Editing a minibinder against a bacterial N-acetyltransferase domain

The target is a bacterial N-acetyltransferase domain-containing protein.

Target sequence: MCLELTYAYEEPEEIRSLFQEYTELLLANEPAFRQYLDLQHYDQETAHPERKYGLPEGRLYLARWDGAAAGCGALRSLDSRRCELKRLYVRPAFRGRRIGEALLRRLLEDARAMGCRAVLLDTLPSLSSALRLYRRFGFYDIPRYNDSPLASTIYLQLDL

Starting binder sequence: GLFKSEEDYEEFAERFTGLVMDGAQDPELLALLAEYGFSEEQQREFMAAFEDVYSEEELEELYARFAAQ

Backbone model:
């Protein structure tokens, strides 16, 4: 019985399902986000995640627990010094096994190996559990760095 | 105290920390508190104190505080 973290580029069905579950969680907490998804080209990201998170300037992981898809996490380069964390999600049935922690630690290790000096992310205040996780890792509040249409968006950074 | 034994305390701490590290939402955390016998008032007090706790060391201090009740 064990956790396996693997690159997810050959697992499009499982990644699509996990991305859809994460999006539904966001919509449950912020229904106004629905209108934004069309403008973000979210369907393109879900269909072709390797374009945004592909090697060598990105990462996309699938977490499996005893062979079952349990969660995911992604990283992309923003510039020569900054990476962005995206799509960190653990299925409810698999929570409690510290899978989210393992995904985050792996992505931070990769960000260091990619030469990033900082990892950035955006999130929503209604996702209080995610905020606690990020704050636990030392992420701190920063000004906006992207074009999110949601005024309530919270932006965080971790220095590496 | 609140826990029946040191083993119950250690099991609770491991399970609560595991949920937190996986981004569990407040209803999931409250359900675990109830499972270990926290009254509704103790649940409110715990979650209020938890709001400002980030490190694993701080989590262990929080758990120990409620174990002493």
């Amino acid at each position: 019985m064990c956790l396996e973290l693997t690159y997810a580029y050959e697992e499009p069905e499982e990644i699509r399902s996990l991305f859809q579950e994460y999006t539904e969680l966001l919509l449950a907490n912020e229904p106004a986000f629905r209108q934004y998804l069309d403008l973000q080209h979210y369907d393109q990201e879900t269909a072709h995640p390797e374009r945004k998170y592909g090697l060598p300037e990105g990462r996309l992981y699938l977490a499996r627990w005893d062979g079952a898809a349990a969660g995911c996490g992604a990283l992309r380069s923003l510039d020569s010094r900054r990476c962005e964390l995206k799509r960190l999600y653990v299925r409810p049935a698999f929570r409690g096994r510290r899978i989210g922690e393992a995904l985050l630690r792996r992505l931070l290790e990769d960000a260091r190996a990619m030469g990033c000096r900082a990892v950035l992310l955006d999130t929503l205040p209604s996702l209080s559990s995610a905020l606690r996780l990020y704050r636990r890792f030392g992420f701190y509040d920063i000004p906006r760095y992207n074009d999110s249409p949601l005024a309530s968006t919270i932006y965080l950074q971790l220095d590496l | 105290g609140l826990f029946k034994s040191e083993e119950d305390y250690e099991e609770f701490a491991e399970r609560f920390t595991g949920l937190v590290m996986d981004g569990a939402q407040d209803p999931e955390l409250l359900a675990l508190l109830a499972e270990y016998g926290f009254s509704e008032e103790q649940q409110r007090e715990f979650m209020a104190a938890f709001e400002d706790v980030y490190s694993e060391e701080e989590l262990e201090e929080l758990y120990a505080r409620f174990a002493a009740q």

All structures and effects on binding described here come from computation, not from measurement.

The first trial is E51D, in the binder's third helix, and it is expected to enhance affinity substantially. The glutamate has no lasting contact with the target, whereas the aspartate forms a salt bridge with target R132. Both carry the same charge, so the likely difference is geometry: a side chain one carbon shorter seems to hold its carboxylate where the arginine can use it. Binder V20 and L29 also settle against R132. Elsewhere, binder M21 and E56 lose their contacts with target R98, and E56 no longer sits near the like charge of target E101. This design becomes the baseline.

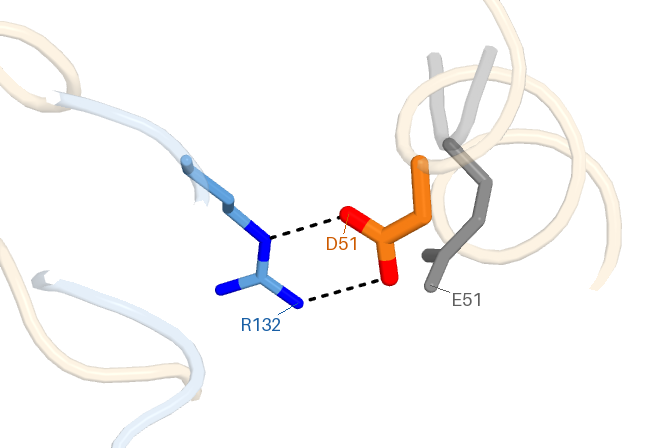
E51D beside target R132, with the old side chain in gray, the new one in orange and the target's residues in blue. Dashes in these pictures mark polar contacts in a single prediction; the text goes by what most predictions agree on, which may be fewer bonds.

Next comes G18A in the first helix, which is expected to enhance affinity. The glycine only grazes target G96 and R98, while the alanine's methyl group rests against G96. A target glycine leaves room for a small group to approach the backbone, and alanine also favors a helix more than glycine does, so both effects may contribute. A18 joins D51 in the baseline.

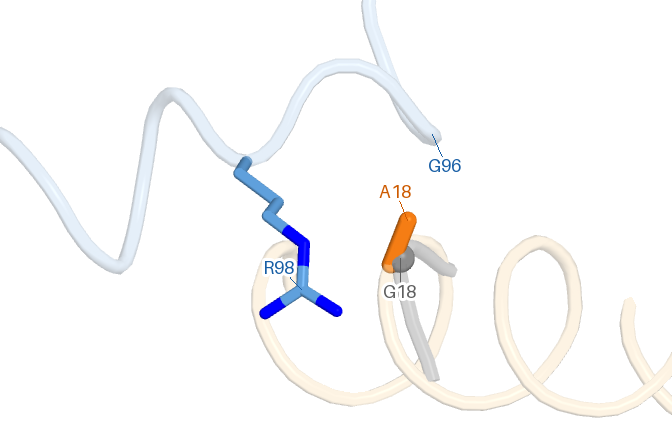
G18A with target G96 and R98.

With F50L, in the third helix, the expected result is a large reduction in affinity. The phenylalanine lies against both R132 and R136 of the target, but the leucine reaches only R132. Binder V20 and L29 also come away from R132, and the backbone hydrogen bond from binder Y54 to R136 disappears, although binder M21 picks up target L133. A flat ring is a good partner for arginine side chains, and in this setting it may help organize the neighboring contacts. The baseline keeps F50.

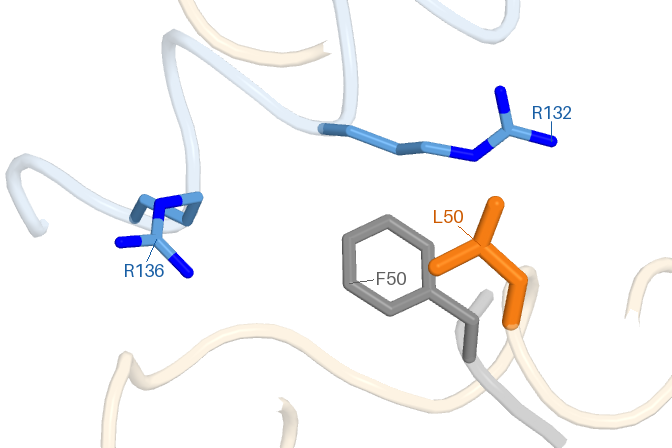
F50L with target R132 and R136.

The fourth trial combines V20R, D22M and F50Y, and is expected to reduce affinity sharply. The variant cannot be placed reliably on the target, so only the old contacts offer clues. Binder V20 and F50 both touch target R132. Binder D22, at the end of the first helix, hydrogen bonds to the backbone of the target loop and helix start running from G96 to G100. Such a run of backbone groups suits a carboxylate, which methionine cannot imitate, and an arginine at 20 would bring positive charge close to R132. Either could be harmful, but the trial does not separate the edits, and none is kept.

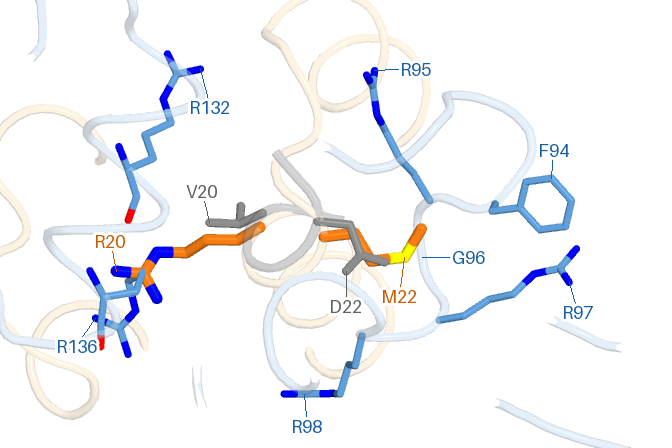
D22M and V20R laid onto the earlier design's pose, with target F94 through R98, R132 and R136.

D8E, early in the first helix, is expected to leave affinity essentially unchanged. Neither acid makes a persistent contact with the target, and swapping them preserves the charge, so there is little for the interface to respond to. D8 stays.

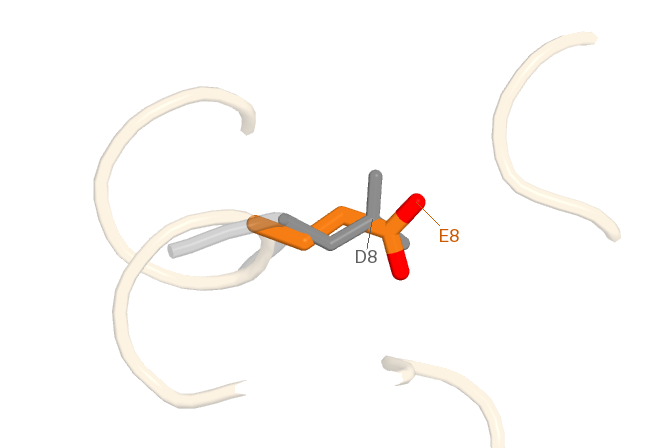
D8E, with no target residue near enough to be drawn.

The sixth trial makes G23M, F50L and E56D together, a combination expected to enhance affinity. Binder G23, in the loop after the first helix, only skims the target. The methionine reaches in among target L88, Y89, S129, A130 and L133, and its backbone hydrogen bonds to S129. A long, flexible, nonpolar side chain is well suited to this largely hydrophobic pocket. In the fourth helix, D56 keeps the salt bridge that E56 has with target R136, while L50 brings the same contact changes as it did alone. Since F50L was unfavorable by itself and E56D changes little, M23 is the likeliest source of the gain, though it is not tested separately. All three edits enter the baseline.

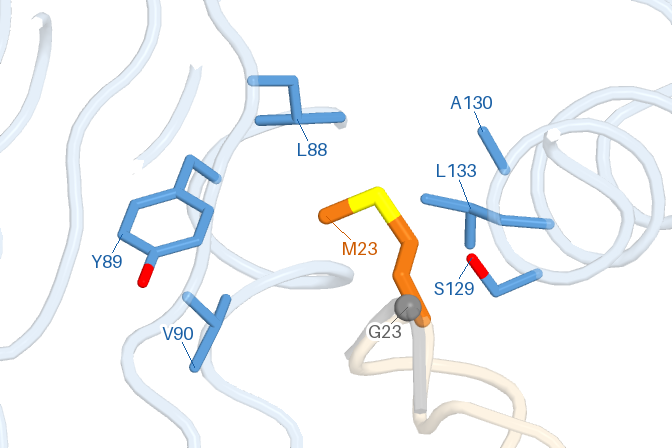
G23M with target L88, Y89, V90, S129, A130 and L133.

Affinity is expected to be reduced by the next set, M21L, L50A and Y54P. Binder M21, in the first helix, lies against target E101, L133, R136 and F137. Leucine retains the contact and backbone hydrogen bond with E101 but loses the rest, perhaps because its branched side chain has less reach. A50 hardly reaches target R132, and P54, in the loop after the third helix, gives up the tyrosine's contact with target R135. Each edit removes some packing, so the loss cannot be assigned to any one of them. The baseline stands.

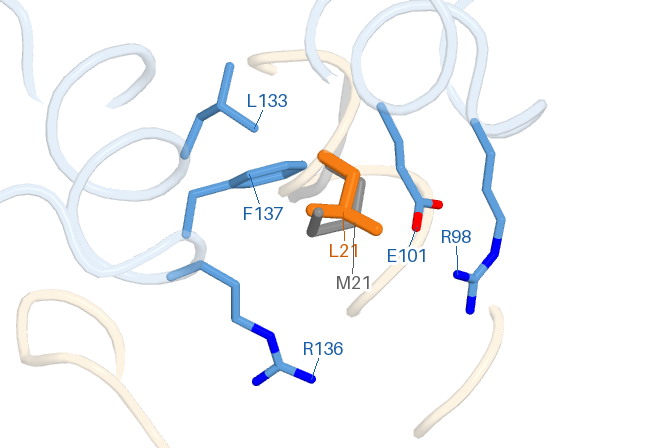
M21L with target R98, E101, L133, R136 and F137.

Q25L, E28R and Y54I together are expected to reduce affinity greatly. The binder's loop residue Q25 touches target L25 and hydrogen bonds to target S129, a bond that a leucine side chain cannot make. Binder E28, in the second helix, has a salt bridge with target R95, whereas arginine here has the same charge as that former partner and finds no stable contact. I54 only brushes target R135 and R136. The lost polar pairings are plausible causes, and the edits are dropped.

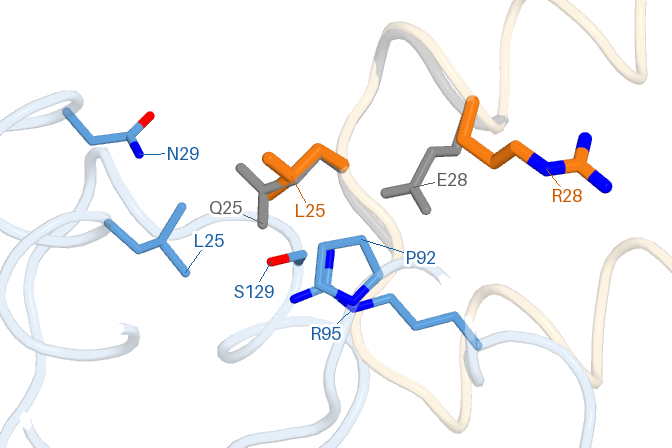
Q25L and E28R with target L25, N29, P92, R95 and S129.

Trial nine is E28Y alone, and a large reduction in affinity is expected. The salt bridge to target R95 gives way to glancing contacts with P92 and R95, and the hydrogen bond from binder Q25 to target S129 goes too. Tyrosine can stack against arginine, but it does little of that here. The glutamate may both supply a charge pair and steady the nearby binder loop, and it stays in the baseline.

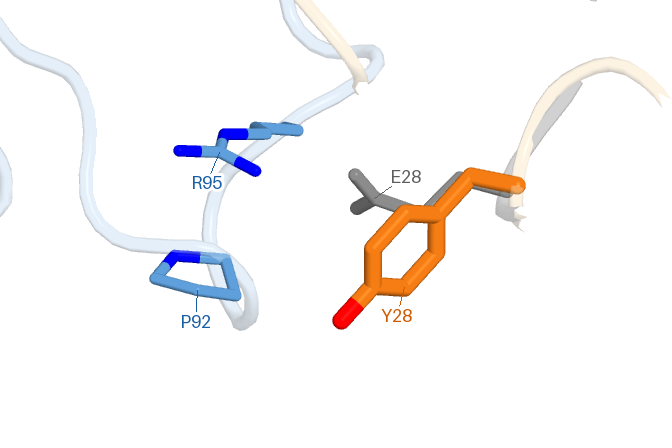
E28Y with target P92 and R95.

A24L, in that same loop, is expected to reduce affinity markedly. The alanine has only light contact with target R95, S129 and R132, and the leucine variant has no dependable bound structure. The contacts therefore do not explain the result. One possibility is that a bulky side chain crowds the loop and disturbs its neighbors D22 and M23. A24 is retained.

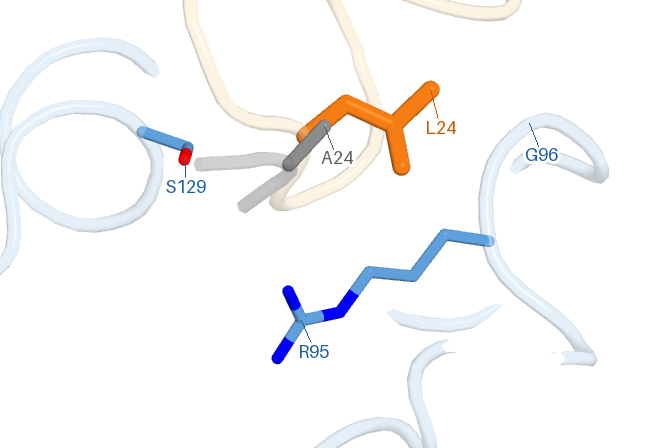
A24L with target R95, G96 and S129.

For M23F, E28I and L59W, the expectation is a strong reduction in affinity. F23 occupies much the same pocket as methionine, trading target Y89 for V90 and keeping the backbone bond to S129. W59, in the fourth helix, lies against target R136, which the leucine scarcely reached. Binder T17 gains contact with target R98, and the backbone of binder D22 bonds to target R95. However, I28 loses the R95 salt bridge, and binder Q25 again loses its bond to S129. The resemblance to E28Y points toward position 28, leaving the individual effects of F23 and W59 unknown. None is carried forward.

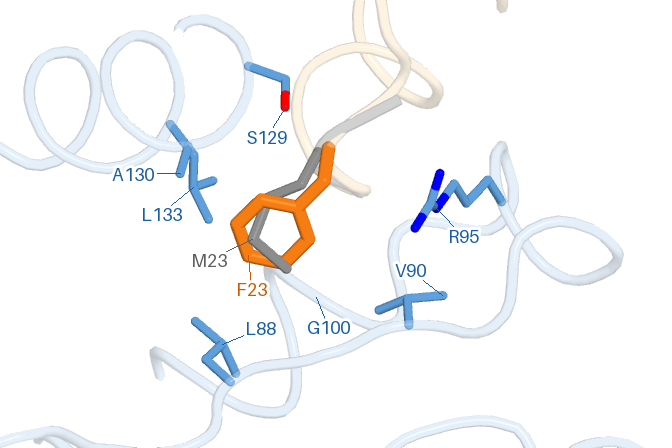
M23F with target L88, V90, R95, G100, S129, A130 and L133.

The twelfth trial, M23L with Q25E and E28M, is also expected to reduce affinity by a wide margin. No trustworthy binding arrangement emerges, so the new contacts cannot be read. The edits simultaneously alter the side chain in the hydrophobic pocket, the hydrogen bond partner of target S129 and the acid paired with target R95. Losing that acid could be enough, so this says little about leucine at 23. The baseline is unchanged.

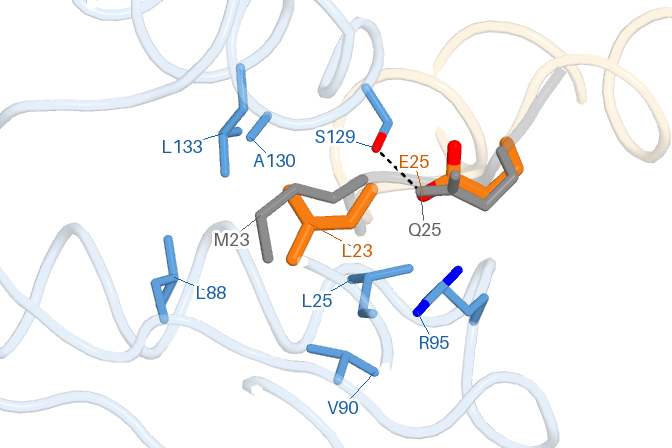
M23L and Q25E with target L25, L88, V90, R95, S129, A130 and L133.

Combining D26Y, D51F and Y54E is expected to reduce affinity considerably. Binder D26, in the second helix, and D51 both form salt bridges with target R132, and neither aromatic replacement engages it well. E54 makes only a faint contact with target R135, despite the complementary charge. The backbones of binder A24 and L50 gain hydrogen bonds to target S129 and R132 respectively, but binder M23 loses its hold on S129 and M21 leaves target F137. Stripping the acids from around R132 is a reasonable explanation, though not an isolated one. These edits are discarded.

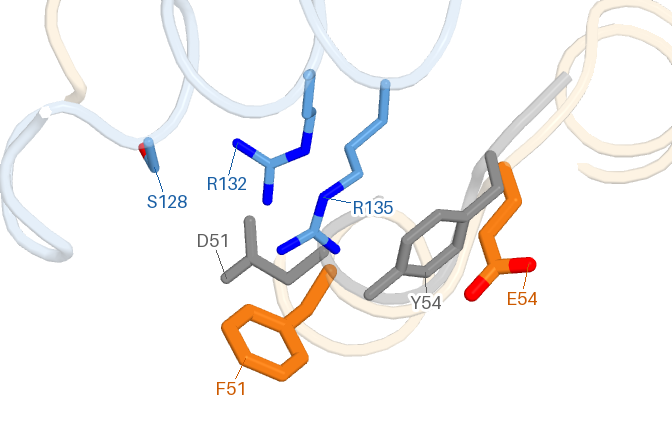
Y54E and D51F with target S128, R132 and R135.

Y54Q by itself is expected to make no appreciable difference to affinity. Glutamine lies against target R135 as tyrosine does, which suggests that this contact does not require an aromatic ring. It also cautions against blaming position 54 for the earlier combined losses merely because the ring was removed. The baseline keeps Y54.

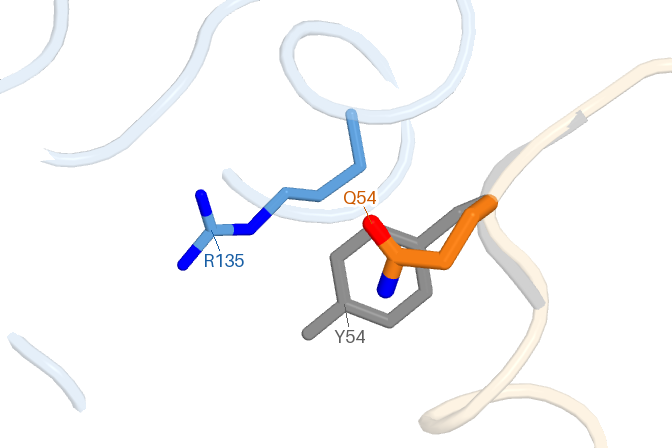
Y54Q with target R135.

E28L is expected to reduce affinity steeply. The leucine loses the salt bridge with target R95 and forms no lasting contact in its place, while the other contacts hold. Because leucine is comparable to glutamate in size and is comfortable in a helix, this is good evidence that the carboxylate is what matters. E28 stays.

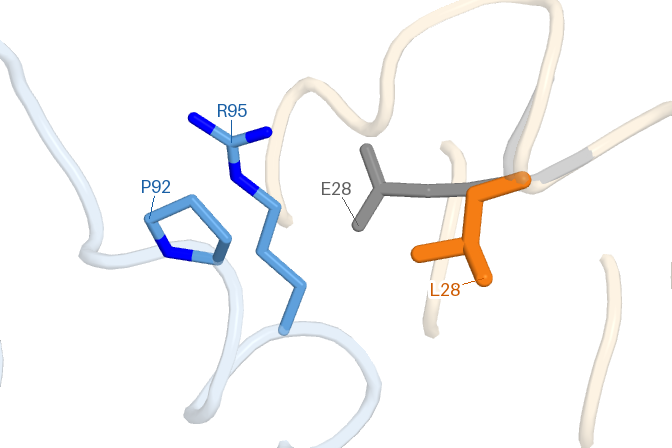
E28L with target P92 and R95.

With T17V, D26L and E28R, a major reduction in affinity is expected. The position of this variant on the target is too uncertain to interpret. Binder T17, in the first helix, has only marginal contact with target R98 and R136, but D26 and E28 are the partners of target R132 and R95. Removing both acids and adding a positive charge probably suits this arginine-rich surface poorly. The baseline is retained.

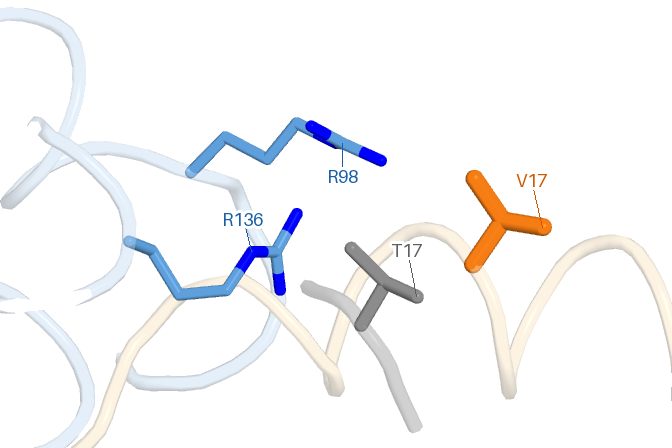
T17V laid onto the earlier design's pose, with target R98 and R136.

The best design overall is the one from the sixth trial, carrying G18A, G23M, F50L, E51D and E56D. Its modelled interface is confident, and its expected affinity is far higher than that of the starting binder.

Final binder sequence: GLFKSEEDYEEFAERFTALVMDMAQDPELLALLAEYGFSEEQQREFMAALDDVYSDEELEELYARFAAQ

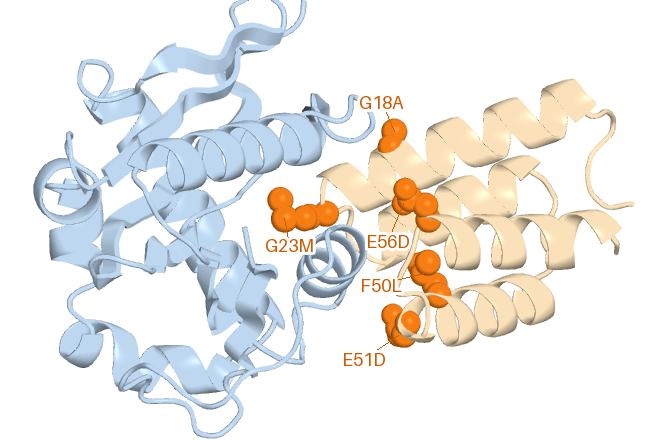
The whole final complex, with the target in pale blue, the binder in pale orange and the side chains that differ from the start as orange spheres.

The predictions favor a binder that meets this target's arginines with well-placed acids. The clearest cases are binder E28 against target R95 and binder D51, in preference to glutamate, against target R132. Binder D26 also pairs with R132, D56 with R136 and E14 with R98, while D22 bonds to the target backbone from G96 to G100, although none of these is tested alone.

Alongside the charges, the predictions favor a small alanine at binder 18 against target G96. Less directly, they support methionine at 23 in the pocket by target L88, Y89, A130 and L133, methionine at 21 reaching target L133 and F137, and glutamine at 25 bonding to target S129. Phenylalanine at 50 is preferred in the only direct comparison, so the final leucine should not be read as an improvement. Binder positions 8 and 54 tolerate glutamate and glutamine, respectively. The changes to avoid are replacing the interface acids with nonpolar, aromatic or positive side chains, particularly at 28, and putting a bulky residue such as leucine at 24.